Substitutions in an antibody Fv against a Halanaerobium phosphocarrier protein

The target was the phosphocarrier protein of an unclassified Halanaerobium.

Target sequence: MIEKKIKIKNNNFLRAHYVAEFVNKSISYKSNITIAFDKKEVNAKNIIEVMNLRLDIDNKIEIKASGEDEKTAVIELKAFVNDETKTTNN

Starting Fv, with heavy (HC) and light (LC) chains each numbered sequentially: VH: EVKLLESGPGLVQPSQTLSLTCTVSGFSLTSYGVSWVRQPPGKGLEWIAAIWNNGNKAYNSALKSRLSINRDTSKSQVFLKMNSLQTEDTAIYFCTRVVLFAGPDYWGPGTMVTVSS VL: DIQMTQSPPSLSASLGDKVTITCQASQDILFLLAWYQQKPGKAPRQLIRYADILNLGTPSRFSGSGSGRDFSFSISNVASEDIASYYCLQLLIGSTFGAGTKLEIK

The two are predicted to dock like this:
């Protein structure tokens, strides 16, 4: 299991469709992935749970991944959260 | 650029199995999913199935028992099979490029499938 | 399963009118809804994704709004090239099209 504390820097992450893209990216990994924020811990692969965190810029979250691709998942999800306005995640 | 092209038998008989192929170019099946949507003549659109970029599958619940979706990523092909055809399955069948939660963004021209004795 | 109730089933408008089409989901689907245009004899085209984001190439006279269960799609300044059928699509759990709205010009 790998865990990482991350400060949200991506200004576009506040937009709801970026949450959908984050969840879609989380689903692509084999690892179990959770996000902890504000005394809540949610499944990063569940769009309803992640939306209910109501994340905002400068919020600090903890991403935990456990599985065969746990290191890759944490690195790439951190890069996604900090990605500064790319219009394509394709 | 991004292209999708459906191919299939045109005319099939009731109770037979429909086999459709979607051949794609301009994108990788490991980067984008493909979905199937059908439209009976003079009627609306009906989502049928999808295979996502990670290989996970989803089916229309009303049709699920008759459906199978598969892919060959090295050939850039996606396959749809539908068992136990009936005349109500007569429709234009489209394949689409799809991103989970965002929906179909590129569509093939569609292929007509007629189920008739 | 999520049902989509689209209204109206058909609509007649004059050039320059504003028209509005609605879709109601049987449960909360967040903002996970897209709008499609299908001209006669053609494949559909995605106009709007995530309820209110216009796809590249969608004219600005098209708009979408809503979240949760209630969604609207509007065309301001209707033009003759807007003769088409319009469909909403929910994208939370599987996908479900609305029944469609046929737009005709008087």
């Amino acid at each position: 299991m790998i865990e990482k504390k991350i400060k949200i820097k991506n200004n576009n992450f506040l937009r709801a469709h970026y949450v959908a893209e984050f969840v879609n990216k989380s689903i692509s990994y084999k690892s179990n992935i959770t996000i902890a924020f504000d005394k809540k811990e949610v499944n990063a692969k569940n769009i309803i749970e992640v939306m209910n965190l109501r994340l905002d810029i400068d919020n600090k979250i903890e991403i935990k991944a456990s599985g065969e691709d746990e290191k890759t998942a944490v690195i790439e999800l951190k890069a996604f959260v900090n990605d500064e306005t790319k219009t394509t995640n394709n | 650029e991004v292209k999708l092209l459906e191919s299939g038998p045109g005319l099939v008989q009731p109770s037979q199995t429909l086999s459709l192929t979607c051949t794609v170019s301009g994108f990788s099946l490991t980067s984008y999913g493909v979905s199937w949507v059908r439209q009976p003549p003079g009627k609306g659109l009906e989502w049928i199935a999808a295979i996502w970029n990670n290989g996970n599958k989803a089916y229309n619940s009303a049709l699920k028992s008759r459906l199978s979706i598969n892919r060959d990523t090295s050939k850039s092909q996606v396959f749809l099979k539908m068992n136990s055809l009936q005349t109500e399955d007569t429709a234009i069948y489209f394949c689409t490029r799809v991103v989970l939660f965002a929906g179909p963004d590129y569509w093939g021209p569609g292929t007509m499938v007629t189920v008739s004795s | 399963d999520i049902q989509m109730t689209q209204s109206p089933p058909s609509l007649s408008a004059s050039l320059g009118d504003k028209v509005t089409i609605t879709c109601q989901a049987s449960q909360d689907i967040l903002f996970l809804l897209a709008w499609y245009q299908q001209k006669p004899g053609k494949a559909p085209r995605q106009l709007i994704r995530y309820a209110d984001i216009l796809n590249l190439g969608t004219p600005s006279r098209f708009s979408g709004s809503g979240s949760g269960r209630d969604f609207s799609f509007s065309i301001s300044n209707v033009a003759s090239e807007d003769i088409a059928s319009y469909y909403c699509l929910q994208l939370l759990i599987g996908s479900t099209f609305g029944a469609g709205t046929k737009l005709e010009i008087k």

None of these antibodies was made or assayed, so every structure and outcome is a prediction.

1. HC A102I and LC F31I went in together, and the variant scored above the starting design. LC Phe31 had lain against target Ala16, His17, Ala20 and Met51, whereas the smaller isoleucine kept only Ala16 and His17. HC Ala102 had made no stable contact, and isoleucine there just reached target Asn90. These contacts did not readily explain the gain, and neither substitution could be credited alone. Both were carried forward in the template, the best design so far.

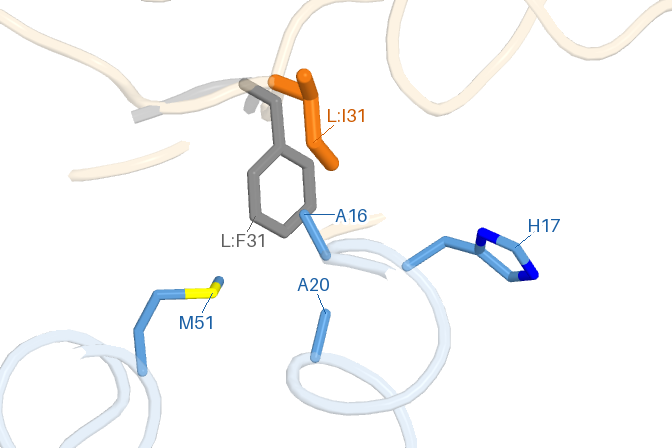
LC F31I beside target Ala16, His17, Ala20 and Met51, with the old side chain gray, the new one orange and target residues blue. The close-ups each come from a single predicted structure, whose polar contacts are dashed; the discussion ignores those that don't recur across predictions.

2. LC Y50H scored far below the template. Tyr50, in CDR-L2, had spanned His17, Ala20 and Glu21 on a target helix. Histidine stayed against target His17 and hydrogen-bonded to it, but lost the other two residues. The new bond was probably poor compensation for the coverage of the larger ring.

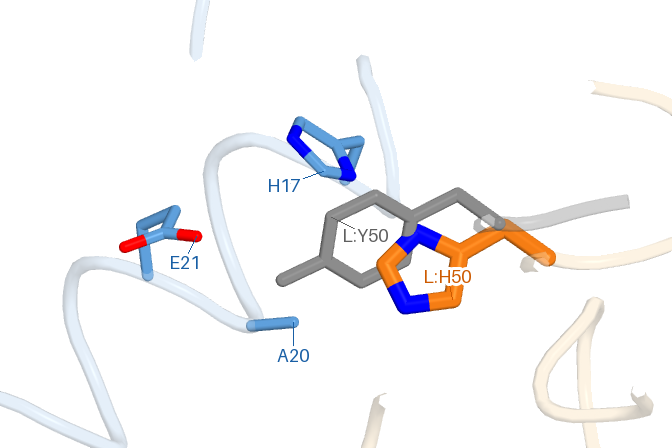
LC Y50H with target His17, Ala20 and Glu21.

3. LC Y50K was expected to be a weaker binder than the template. Lysine replaced the ring's contacts with a salt bridge to target Glu21. Around it, LC Ile53 lost target His17, LC Leu32 moved from target Ile47 to Ala20, and LC Asp28 and Leu92 gained packing with target Met51 and Ile47, respectively. Together with the histidine result, this suggested that broad aromatic packing mattered more here than a polar interaction. Tyrosine stayed.

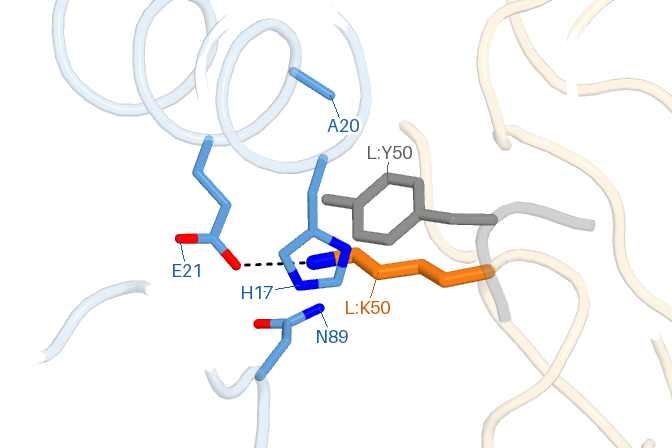
LC Y50K near target His17, Ala20, Glu21 and Asn89.

4. This step combined LC R49G, I53L and L92M, and scored far below the template. Beforehand, LC Ile53 had rested on target His17, LC Leu92 had grazed target Ile47 and Ile48, and the framework residue LC Arg49 had made no lasting contact. The variant could not be placed reliably on the target, leaving no new contacts to interpret. Glycine may have loosened the framework beside CDR-L2, but that substitution was not isolated.

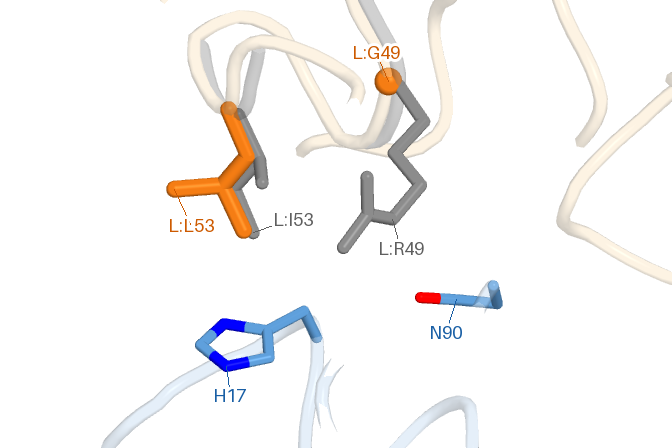
LC I53L and R49G, superimposed on the template's pose, with target His17 and Asn90.

5. With HC L100Q and LC L30R, a weaker binder was expected. LC Leu30 had covered target Ile47 and Ile48; arginine kept Ile48, reached Met51 and hydrogen-bonded to Asn52, but left Ile47. HC Gln100 only brushed target Asn24 and Ile27, where leucine had sat firmly against Asn24, and neighbouring HC Phe101 lost target Ala20. The lost packing plausibly outweighed the added hydrogen bond, though either substitution could have been responsible.

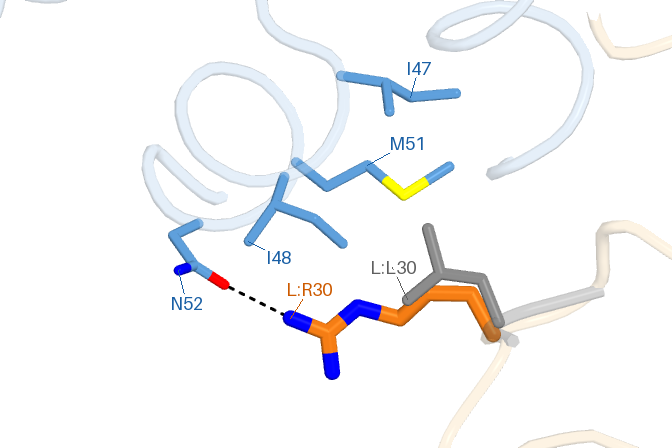
LC L30R with target Ile47, Ile48, Met51 and Asn52.

6. LC I53L alone scored about level with the template, which was retained. Leucine lay against target His17 as isoleucine had, so the site seemed indifferent to where the side chain branched. This also pointed to LC R49G, L92M or the combination as the source of the loss in step 4.

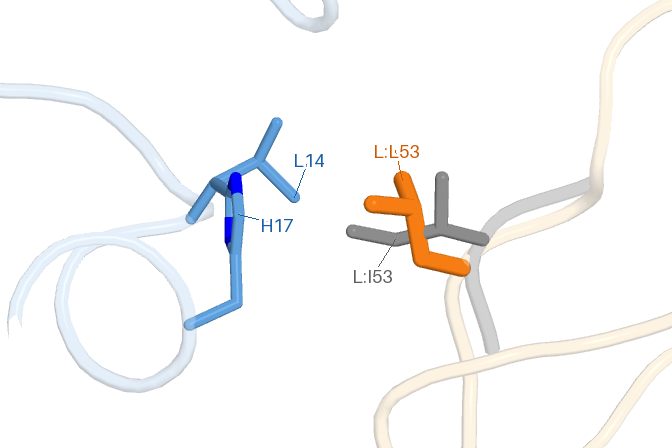
LC I53L beside target Leu14 and His17.

7. HC I102F put the design below the template. The light touch of isoleucine on target Asn90 disappeared, and phenylalanine found no stable partner. So small a contact hardly accounted for the result; the ring may also have fitted poorly at this point in CDR-H3.

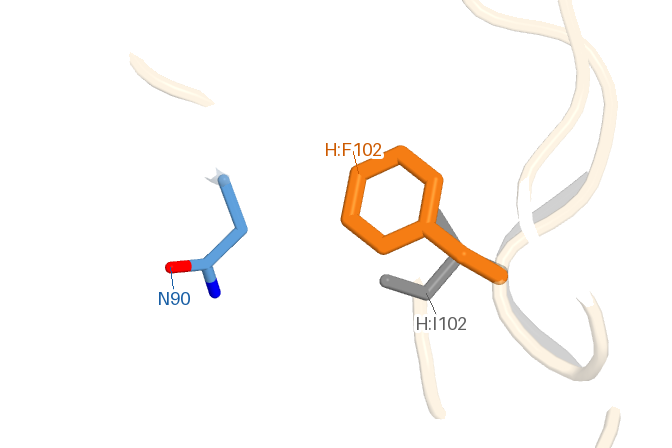
HC I102F and target Asn90.

8. LC I29V, L91N and L92F together were expected to give a stronger binder. Where LC Leu92 had only skimmed target Ile47 and Ile48, phenylalanine packed against both, although HC Phe101 and LC Leu32 lost their packing with Ile47. LC positions 29 and 91 had no stable target contact before or after. A larger nonpolar face on the two isoleucines was a reasonable explanation, but the other substitutions could have helped by shaping the loops. All three entered the template.

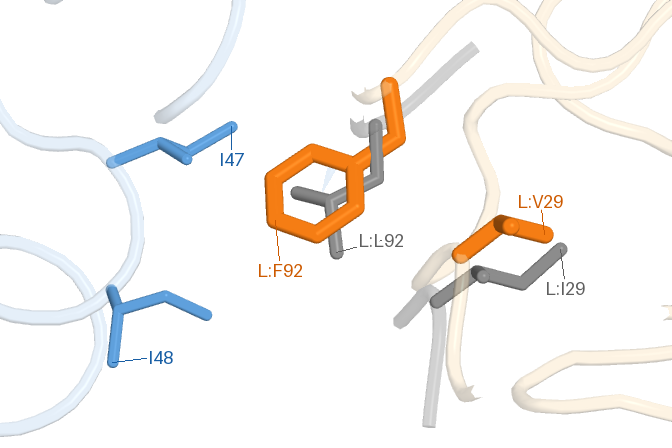
LC L92F and I29V with target Ile47 and Ile48.

9. The pair HC L100R and LC L32R scored far below the new template. HC Leu100 had been lying against target Asn24 and Ile27, and LC Leu32 had lightly touched target Ala20 and Ile47. No dependable model of the complex emerged. Two long, charged side chains were probably hard to accommodate against this largely nonpolar surface.

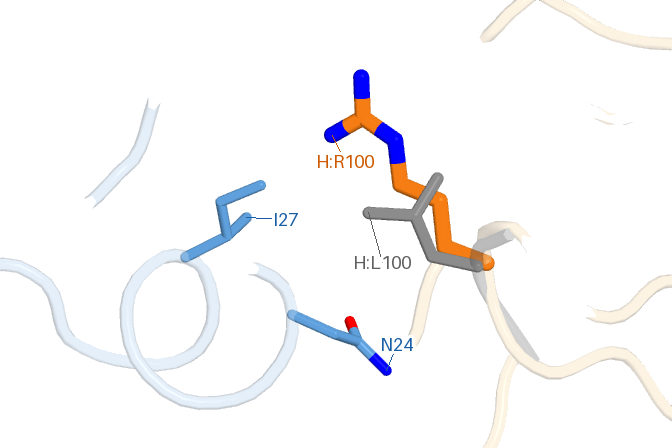
HC L100R, overlaid on the template's pose, with target Asn24 and Ile27.

10. HC F101Y was expected to be a weaker binder. HC Phe101 had stretched along the target helix over Ala20, Val23, Asn24 and Ile27. Tyrosine gave up that whole patch for target Ile47, and the hydrogen bond from HC Asn54 to the backbone of target Ile27 was lost too. The added hydroxyl may have been costly to bury there, displacing the ring.

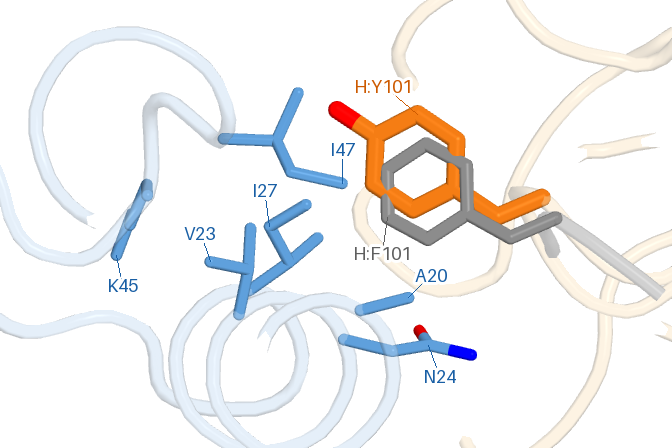
HC F101Y among target Ala20, Val23, Asn24, Ile27, Lys45 and Ile47.

11. At the same position, HC F101W scored below the template. Tryptophan kept target Val23 and Ile27 and added Ile47, but lost Ala20 and Asn24. HC Leu100 gained a backbone hydrogen bond to target Asn24, yet both it and HC Asn54 let go of target Ile27, and LC Ile31 lost target His17. Both enlargements of the ring thus disturbed neighbouring contacts, suggesting that phenylalanine already fitted the space well.

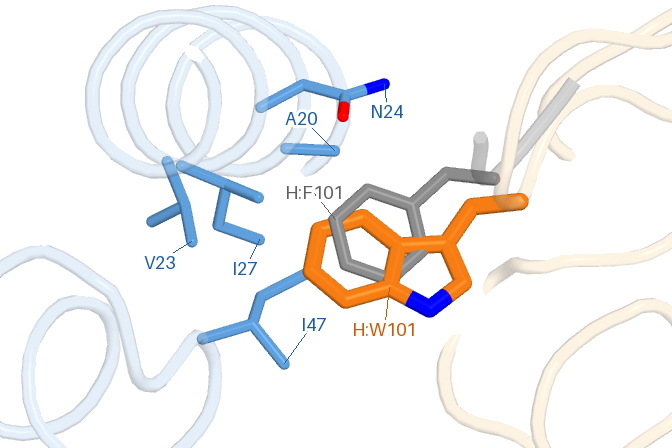
HC F101W with target Ala20, Val23, Asn24, Ile27 and Ile47.

12. HC N54K came with LC I31V and I53Q, and a much weaker binder was expected. HC Lys54 leaned on target Ser28 in place of the asparagine's hydrogen bond to the Ile27 backbone. The shorter LC Val31 held target Ala16 but no longer reached His17, which LC Gln53 only grazed. The variant appeared to loosen its grip at both ends of the helix, though the cost could not be divided among the substitutions.

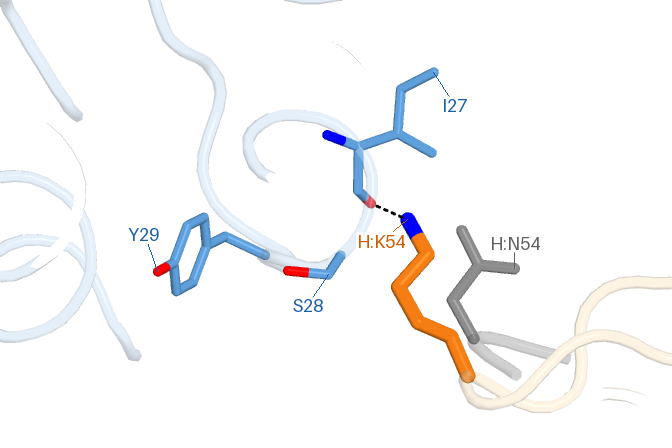
HC N54K near target Ile27, Ser28 and Tyr29.

13. A variant carrying HC V99K, HC L100T and LC I31P scored far below the template. HC Lys99 made fuller contact with target Asn24 than valine had, and LC Leu32 regained target Ile47. However, HC Thr100 lost target Ile27 and scarcely met Asn24, while LC Pro31 kept target Ala16 but lost His17. Reduced packing along the helix was a likely contributor, and proline may also have constrained CDR-L1.

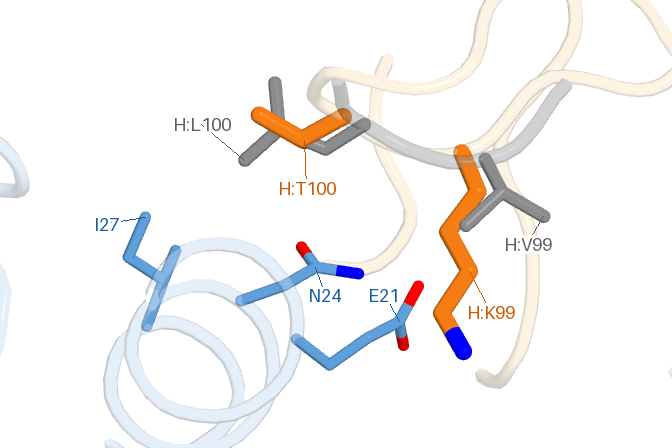
HC L100T and V99K with target Glu21, Asn24 and Ile27.

14. The single substitution HC D105G scored above the template. Aspartate had made no stable contact, and glycine itself only brushed target Asn90, the last residue of the chain. The larger change was nearby, where HC Arg97 gained hydrogen bonds to Asn90, including through backbone, and HC Val99 settled against it. Removing the charged side chain, or freeing the backbone, probably let CDR-H3 accommodate the target's tail. This variant became the template.

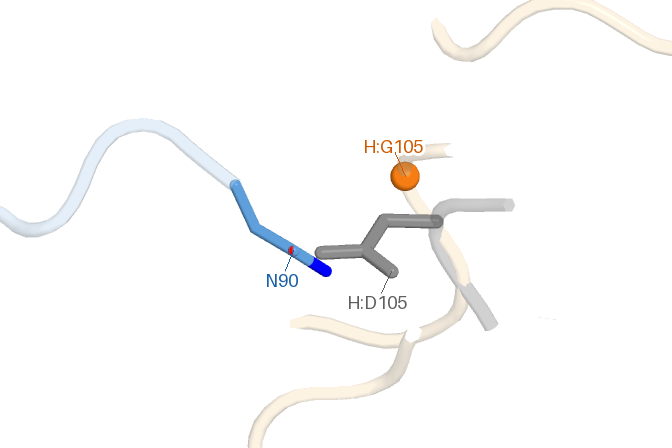
HC D105G beside target Asn90.

15. HC N54H, G103H and G105R together were expected to make a far weaker binder. In the template, HC Asn54 had bonded to the backbone of target Ile27, HC Gly103 had made a backbone hydrogen bond to target Asn90, and HC Gly105 had sat close by. The variant's placement was too uncertain to read contacts from. Bulky replacements for both glycines may have crowded out the tail, but the CDR-H2 substitution could also have contributed.

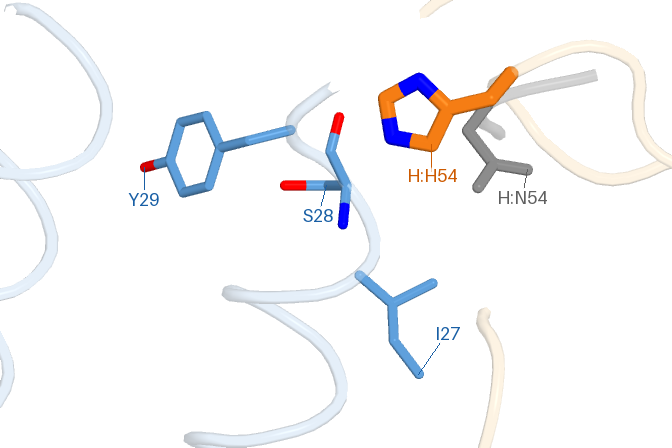
HC N54H, superimposed on the template's pose, with target Ile27, Ser28 and Tyr29.

16. With HC F101M, HC Y106D and LC I53V, the design scored far below the template. HC Met101 kept target Val23 and Asn24 but lost Ala20 and Ile27, and HC Asp106 lost the tyrosine's packing against target Asn90. LC Val53 still met target His17. HC Asn54 and Arg97 lost their hydrogen bonds to the target. New backbone hydrogen bonds from HC Leu100 to target Asn24 and from HC Pro104 to target Asn90, with HC Ile102 also against Asn90, did not compensate. Removing the two aromatic rings was the likeliest cause, though neither was isolated.

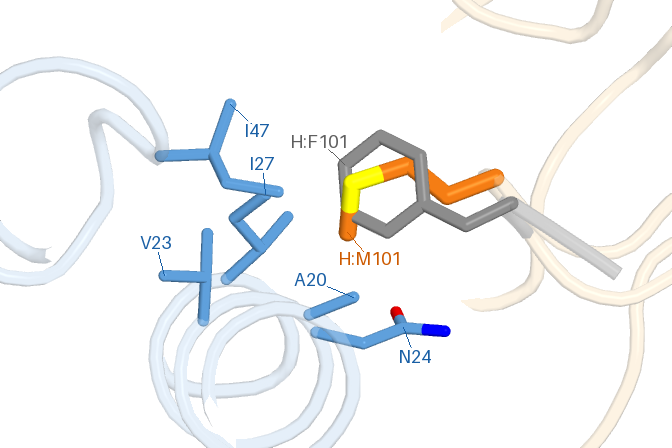
HC F101M with target Ala20, Val23, Asn24, Ile27 and Ile47.

The best design overall was the template from step 14, carrying HC A102I and D105G with LC I29V, F31I, L91N and L92F. It scored far above the start, and its interface was predicted with confidence.

Final sequence: VH: EVKLLESGPGLVQPSQTLSLTCTVSGFSLTSYGVSWVRQPPGKGLEWIAAIWNNGNKAYNSALKSRLSINRDTSKSQVFLKMNSLQTEDTAIYFCTRVVLFIGPGYWGPGTMVTVSS VL: DIQMTQSPPSLSASLGDKVTITCQASQDVLILLAWYQQKPGKAPRQLIRYADILNLGTPSRFSGSGSGRDFSFSISNVASEDIASYYCLQNFIGSTFGAGTKLEIK

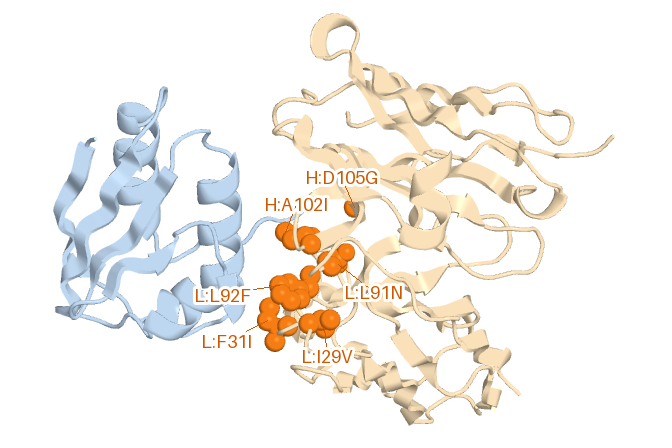
The whole final complex, with the target pale blue, the binder pale orange and side chains that differ from the start as orange spheres.

The predictions favored close, mostly nonpolar coverage of the target helix from Ala16 to Ile27. The clearest preferences were phenylalanine at HC 101, over tyrosine or tryptophan, and tyrosine at LC 50, over histidine or lysine; in the final model that tyrosine also hydrogen-bonded to target Glu21. LC 53 accepted isoleucine or leucine against target His17. HC Leu100, LC Ile31 and the hydrogen-bonding HC Asn54 completed this surface, although their support came only from combined substitutions.

Target Ile47 and Ile48 appeared to suit nonpolar partners such as LC Leu30. LC Phe92 met them when introduced, but was not among the final model's contacts. At the target's tail, the predictions favored glycine over aspartate at HC 105, with HC Arg97, Val99, Gly103 and Tyr106 gathered around target Asn90, and HC Val99, HC Ile102 and LC Arg49 meeting target Thr88.

The predictions went against phenylalanine at HC 102, and against combinations that put polar or charged residues in place of the interface leucines or bulky ones in place of the CDR-H3 glycines. A new hydrogen bond or salt bridge did not pay when it cost packing along the helix.